Mutating a minibinder against lactate dehydrogenase

The target was lactate dehydrogenase from Actinomycetes.

Target sequence: MRHPKVTIVGAAGGVGSSLAHLLITAPDAYEIALIGRDTRSVACLLMDSESLAPLGRPPVVGHGDTGDFHDSDIIVITASVPLTAWAPRADSMSANAEVVHPYFREITKVSADWRGHVIVVTNPIDVLSGWLRRHTHFGRSRILGYSWNDSLRLRVAVARALGEDAADITAWVIGEHGDAFVPLFGHVLSKGRHVRVSARQRESVLAELRDFYTRWGRLGRARTTVWTTASGVARMIHDLTHGRSADWTASVALNGEYGLSDVNVGVPVTMDARGVLRVVEWGLDEAEHTALHQAASLVRQRVDGLGAL

Starting binder sequence: LDDEGVETFEYDDILYSYKKVKNVYIVWTDEEDNLMLGVRHDDGTVTVYDEDGDEVFTVPESILKQ

In silico complex, binder last:
Amino acid sequence: MRHPKVTIVGAAGGVGSSLAHLLITAPDAYEIALIGRDTRSVACLLMDSESLAPLGRPPVVGHGDTGDFHDSDIIVITASVPLTAWAPRADSMSANAEVVHPYFREITKVSADWRGHVIVVTNPIDVLSGWLRRHTHFGRSRILGYSWNDSLRLRVAVARALGEDAADITAWVIGEHGDAFVPLFGHVLSKGRHVRVSARQRESVLAELRDFYTRWGRLGRARTTVWTTASGVARMIHDLTHGRSADWTASVALNGEYGLSDVNVGVPVTMDARGVLRVVEWGLDEAEHTALHQAASLVRQRVDGLGAL
Amino acid sequence: LDDEGVETFEYDDILYSYKKVKNVYIVWTDEEDNLMLGVRHDDGTVTVYDEDGDEVFTVPESILKQ
Repeated sequence: MRHPKVTIVGAAGGVGSSLAHLLITAPDAYEIALIGRDTRSVACLLMDSESLAPLGRPPVVGHGDTGDFHDSDIIVITASVPLTAWAPRADSMSANAEVVHPYFREITKVSADWRGHVIVVTNPIDVLSGWLRRHTHFGRSRILGYSWNDSLRLRVAVARALGEDAADITAWVIGEHGDAFVPLFGHVLSKGRHVRVSARQRESVLAELRDFYTRWGRLGRARTTVWTTASGVARMIHDLTHGRSADWTASVALNGEYGLSDVNVGVPVTMDARGVLRVVEWGLDEAEHTALHQAASLVRQRVDGLGAL
Repeated sequence: LDDEGVETFEYDDILYSYKKVKNVYIVWTDEEDNLMLGVRHDDGTVTVYDEDGDEVFTVPESILKQ
């Protein structure tokens, strides 16, 4: 039996190399193909990994190229330019579209019956995921934009507001991964039981979320949240390759859900080793519904502005 | 990155490749895997930032061919 194959684009970057490390040391085995711009950087990672063999299962990791896409179970897109406060965000996002473009073109050649998944980590994830989706021949649920960090940060903030452990909190963020995210305060669980988050607590949570992004920007300038992102992607890969039914939020192409079609935004999904089983349609209050539709409209406009692959 | 629109310049004895996208430059060298970002300033200069957001150098934009 062969291992699930994971191909990482941007493998020598912070997220990419951390993800590779997590997959190599994971309880379940993977075949890993590393795509970087510079073969020396990838070779360093491969040479380093050889020393892990005495600790258990020898790593199955090697140099990759786009020829690995057709038989990959997971393709992870992490290649990007640095984020900096000094550049307009729209220009940085356009630069990232240029960076991923040749990889996306090769993904569009993957057959309609492909059963793998593309996980888009490169920002802007909703826009880039939608751009790719418009040009691929396989099922809409095979392309996932990684937005889970928003939900994790919400869980930490809610746990603090409620005086509870973050591991006990289930909470969800939908919408656009960025400025137009929508926290779902009506769907918070603690230890599996629904809990009410008061208006005052919601204010505290929102303030903490705004403070996080502001503080991170000052500290990291061009750096992204490497550990959280790599850990979340590794868990998503596990659930998509070995998992039982699991609940996530991710950016996926909608086809009638929430009254939206032909657009990618973060929504609740269930997934297992067969892929995304369904988009979960929760009841939204009027403000949440309006915010989600506004986020979708913005994403659609930005995808339209990118042109063809 | 596609090869279309890729230019080069030398700075401090290193050959850099770049591609202009809107008002920024994607910048790289064969000796580094990570991409850099060149940001235009109002004074007619471009600052190149590395993957950590640290300034690597600043040059007049006229050195870049566009």

All structures and mutation effects described here were predicted computationally, and none was measured.

The first mutant, D52W, replaced a binder loop aspartate that formed a salt bridge with the target's Arg223. Predicted binding was essentially unchanged. Trp52 still lay against Arg223, so packing may have compensated for the lost charge pair. The starting design remained the current lead.

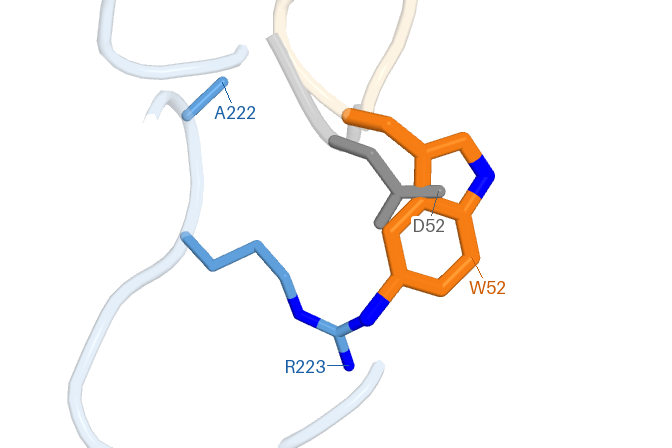
D52W beside target Ala222 and Arg223, with the old side chain gray, the new one orange and target residues blue. Throughout, dashed lines are the polar contacts of just the one model drawn; some don't hold up in repeat predictions, and the text doesn't count them.

D33P/V39K altered the binder's loop residue Asp33, which hydrogen-bonded to target Arg37 and Asp38, and its strand residue Val39, which touched target Trp86 and Ala87. The modelled interface improved, and this became the current lead. Pro33 kept a backbone hydrogen bond to Arg37, while Lys39 rested on Trp86, now joined by binder Val24 and Leu37. A stiffer loop or fuller packing around the tryptophan could have been responsible.

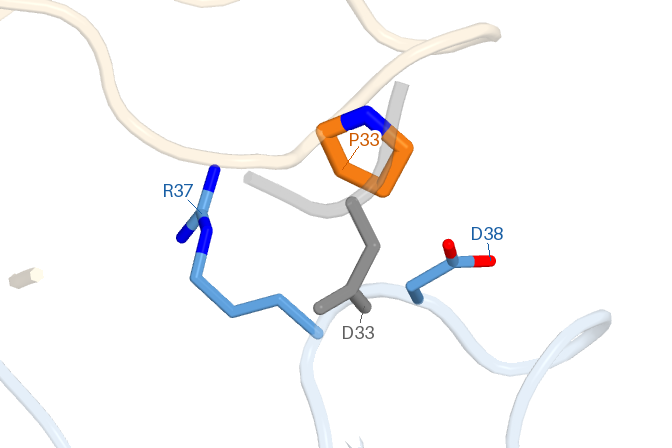
D33P near target Arg37 and Asp38, with the old binder superimposed on the new pose.

D52M again changed the binder aspartate paired with target Arg223. It ranked about level with the current lead and was not kept. Like tryptophan, methionine packed against the arginine, suggesting that the salt bridge was replaceable.

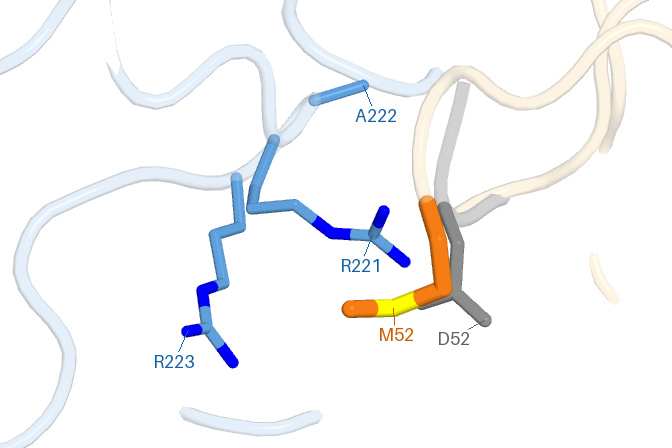
D52M beside target Arg221, Ala222 and Arg223.

In L1M/K22G/L37F, the binder gave up Leu1, which touched target Glu98 and Val99; Lys22, which touched Ser94; and Leu37, which lay on Val81, Pro82 and Trp86. Predicted affinity fell sharply, and the mutant was dropped. With no reliable pose, the cause was uncertain, though phenylalanine may have crowded the hydrophobic patch or glycine loosened its loop.

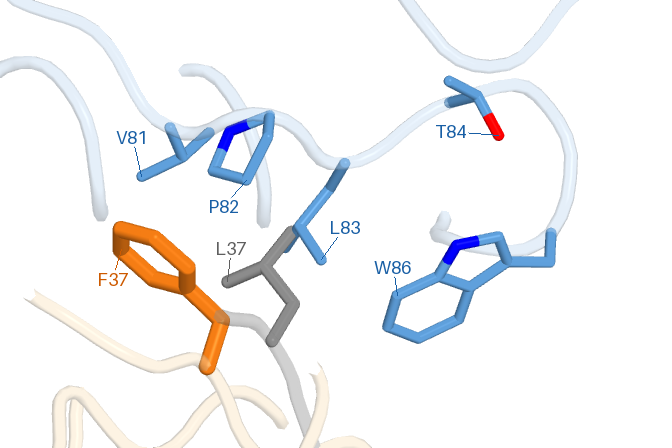
L37F with target Val81, Pro82, Leu83, Thr84 and Trp86.

L1M alone changed the binder's terminal leucine beside target Glu98 and Val99. Predicted binding stayed about the same, as did the current lead. Met1 touched only Glu98. This tolerance suggested that the preceding loss came from K22G, L37F or the combination.

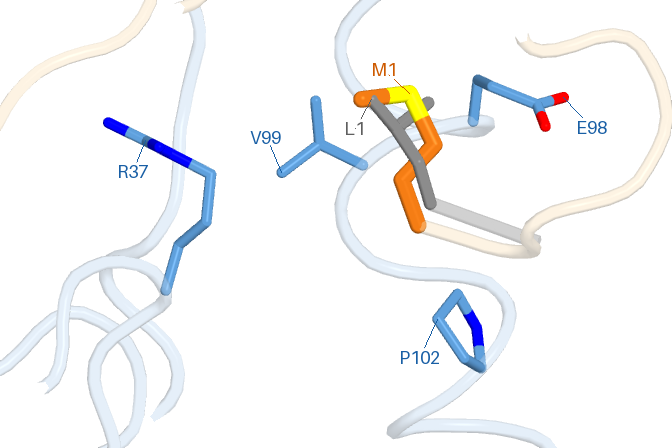
L1M near target Arg37, Glu98, Val99 and Pro102.

E32P/L35M/M36Q changed binder Glu32, which grazed target Arg40; Leu35, which packed on Arg37 and Val99; and Met36, which had no consistent partner. The mutant ranked far lower and was discarded. Met35 reached Val81 but left Arg37, and binder Pro33 lost its hydrogen bond to that arginine. Consecutive prolines may have distorted the loop, although no mutation was isolated.

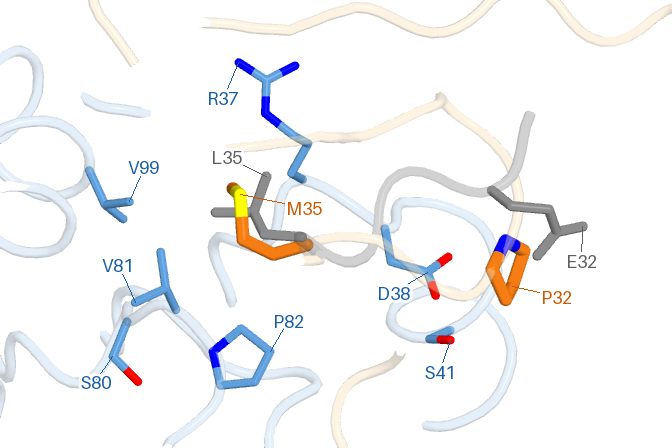
L35M and E32P with target Arg37, Asp38, Ser41, Ser80, Val81, Pro82 and Val99.

M36N/Y49D combined another change at the binder's noncontacting Met36 with replacement of Tyr49, a strand residue resting on target Trp86. The modelled interface deteriorated severely, and neither mutation was kept. No dependable pose emerged. Aspartate would be a poor substitute for an aromatic ring against tryptophan, but asparagine might also have weakened the binder's strand.

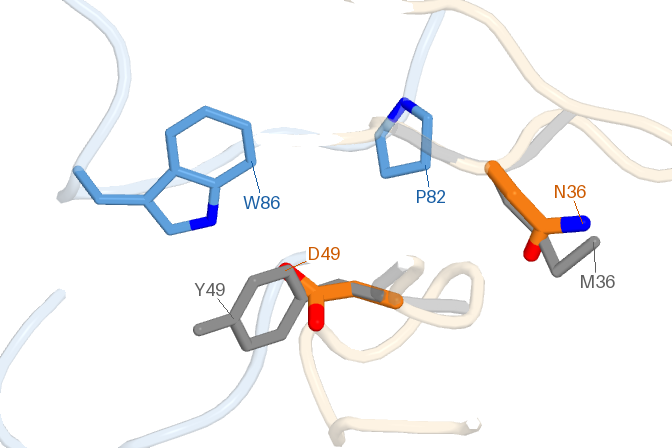
Y49D and M36N near target Pro82 and Trp86, with the mutant superimposed on the earlier design's pose.

K39M/D50L replaced the binder's lysine on target Trp86 and a loop aspartate that brushed Pro82. The pair was expected to reduce affinity greatly and was set aside. Met39 touched Trp86 and Ala87, while Leu50 remained peripheral. Despite new hydrogen bonds elsewhere, binder Val24 and Leu37 both left Trp86, which may have mattered more.

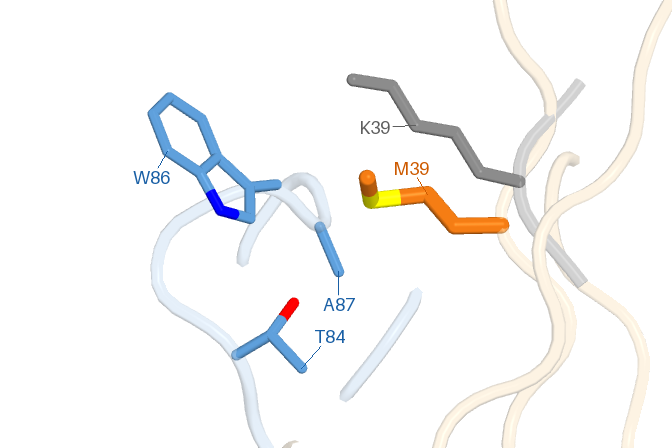
K39M with target Thr84, Trp86 and Ala87.

L35Y changed the binder's loop leucine lying against target Arg37 and Val99. Predicted affinity rose, making this the current lead. Tyr35 kept both partners and added Val81, while binder Thr29 and Glu32 gained backbone hydrogen bonds to Arg37. The broad ring probably suited a site where valines adjoin an arginine, and may have steadied the surrounding loop.

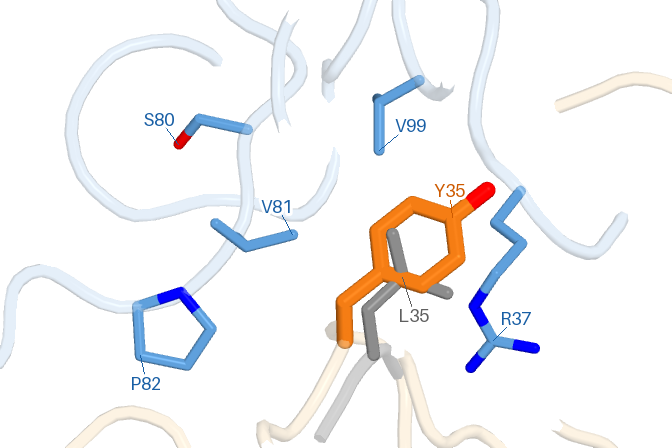
L35Y among target Arg37, Ser80, Val81, Pro82 and Val99.

V24A shortened a binder strand residue touching target Trp86 and Asp91. Predicted binding was reduced, so valine stayed. Ala24 kept both neighbors, and the contacts alone did not explain the decline. Alanine may have filled the space less well or offered the strand less support.

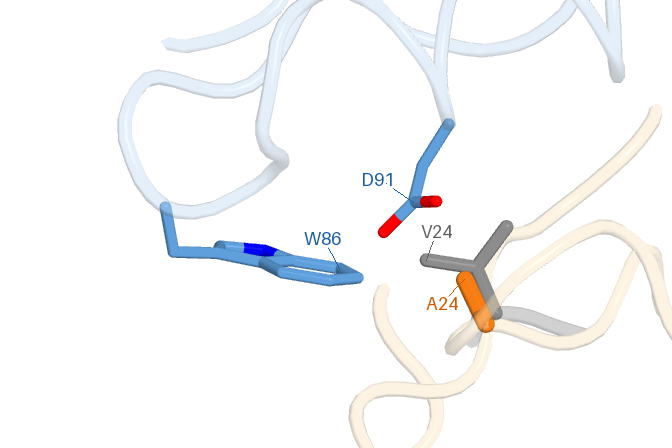
V24A beside target Trp86 and Asp91.

D3T altered a binder loop residue with no stable target contact. The ranking hardly moved, and the mutation was not retained. Thr3 also lacked a steady partner, consistent with a position outside the interface.

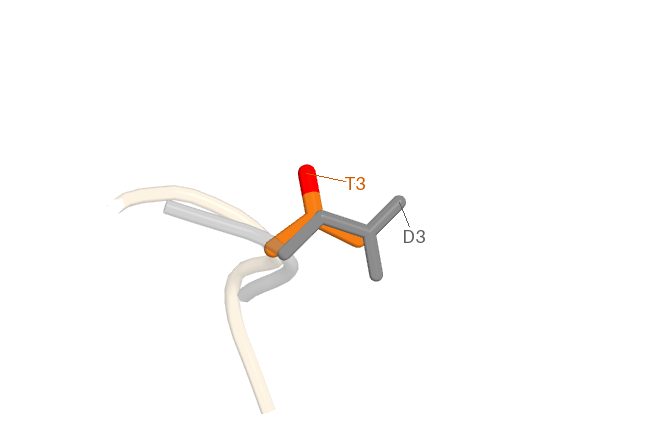
D3T, with no target residue close enough to be drawn.

L1V/E31D/D52N changed binder Leu1 on target Val99, Glu31 at the edge of Arg40, and Asp52, which now touched Arg221, shared a backbone hydrogen bond with Ala222 and paired with Arg223. The mutant ranked higher and became the current lead. Val1 stayed on Val99, and Asp31 formed a salt bridge with Arg40. Asn52 kept the backbone bond and hydrogen-bonded to Arg223. The shorter acid at 31 may have placed its charge better, but the gain belonged to the three together.

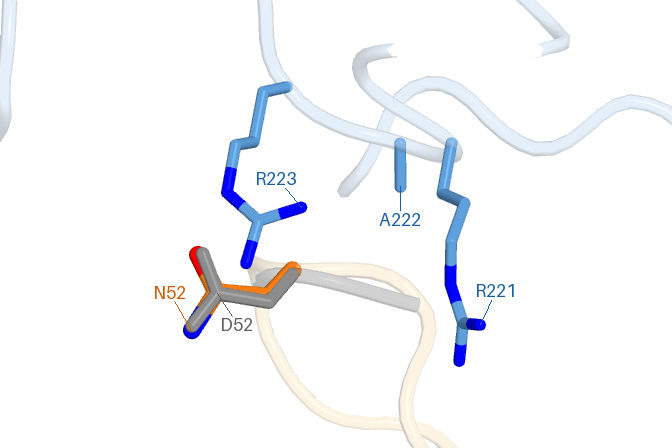
D52N beside target Arg221, Ala222 and Arg223.

D2T replaced a binder aspartate that hydrogen-bonded to target His101, touched Pro102 and paired with Arg105, but sat near the like-charged Glu98. Predicted binding showed no clear change, and the current lead stood. Thr2 hydrogen-bonded to Glu98 and packed on His101, so relief of repulsion plausibly offset the lost salt bridge.

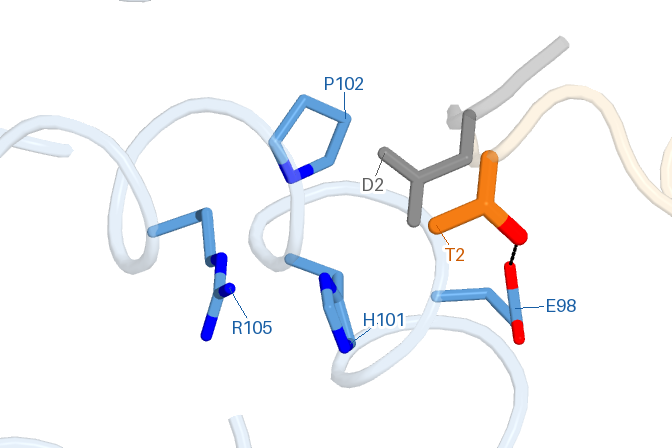
D2T with target Glu98, His101, Pro102 and Arg105.

T29S/Y35H/D50A changed binder Thr29, whose backbone bonded to target Arg37; Tyr35, on Arg37, Val81 and Val99; and Asp50, barely in reach of Pro82. Predicted affinity dropped steeply, and none was carried forward. Ser29 kept its bond and Ala50 stayed marginal, but His35 lost Val81, and binder Pro33 and Asn34 lost their backbone bonds to Arg37. The smaller, more polar ring was a plausible but unproven cause.

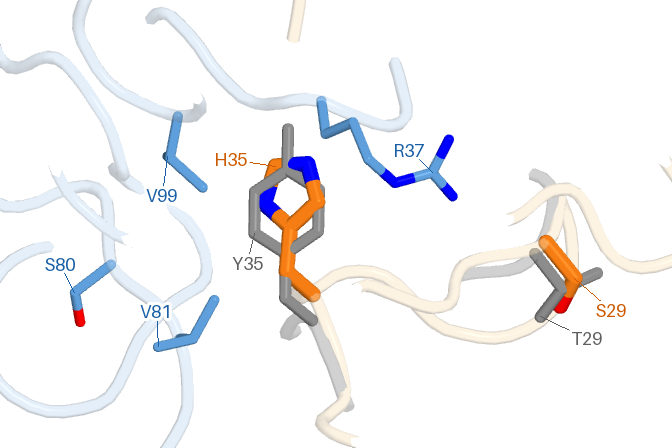
Y35H and T29S near target Arg37, Ser80, Val81 and Val99.

Y35L/K39V/N52D restored the starting residues in place of binder Tyr35 on target Arg37, Val81 and Val99, Lys39 on Trp86, and Asn52 on Ala222 and Arg223. It ranked much lower and was not adopted. Leu35 touched the same residues as tyrosine, Val39 added Ala87, and Asp52 regained its salt bridge. However, binder Val24 left Trp86, Asn34 lost its bond to Arg37, and position 52 lost its bond to Ala222. These residues may therefore have mattered partly by positioning their neighbors.

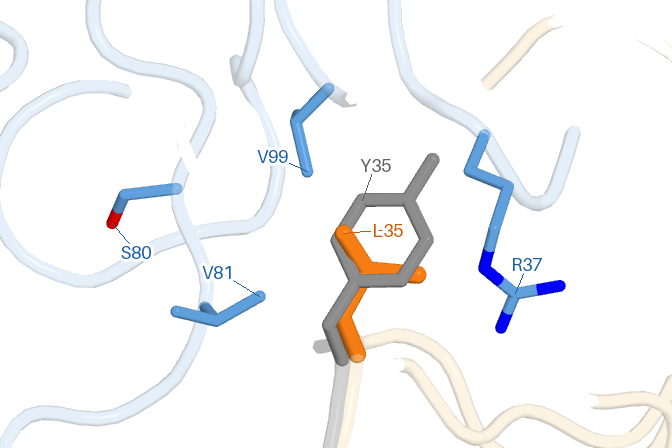
Y35L with target Arg37, Ser80, Val81 and Val99.

The best design overall carried L1V/E31D/D33P/L35Y/V39K/D52N. It ranked far above the starting binder, and its interface was predicted with confidence.

Final binder sequence: VDDEGVETFEYDDILYSYKKVKNVYIVWTDDEPNYMLGKRHDDGTVTVYDENGDEVFTVPESILKQ

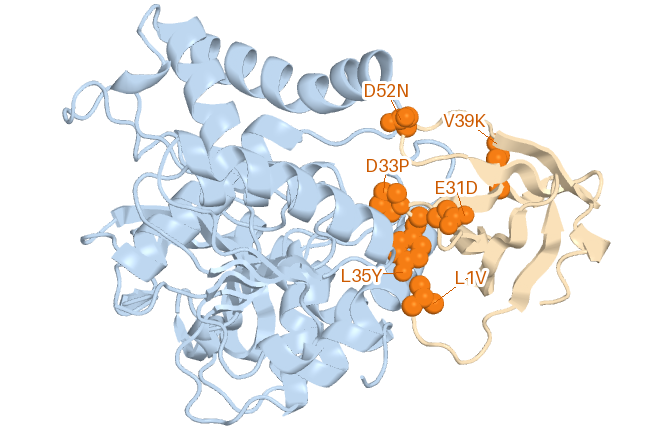
The final complex, with the target pale blue, the binder pale orange and side chains that differ from the start as orange spheres.

The predictions favored a binder loop that held target Arg37 through backbone hydrogen bonds, with tyrosine at binder position 35 spanning Arg37, Val81 and Val99. They also favored surrounding target Trp86 with the binder's Val24, Leu37, Lys39 and Tyr49. Tyrosine at 35 and valine at 24 had the clearest support, since each was tested by a single mutation. Pro33, Lys39, Asp31 facing target Arg40, and Asn52 facing Ala222 and Arg223 were favored only within combinations. Binder positions 1, 2, 3 and 52 tolerated the single substitutions tried, even when a salt bridge was lost.

The predictions argued against shrinking binder Val24 or replacing Tyr35 with leucine. More tentatively, because other mutations accompanied them, they disfavored histidine at 35, proline at 32, glycine at 22, phenylalanine at 37, aspartate at 49, polar replacements for Met36, and the loss of Lys39 or Asp50.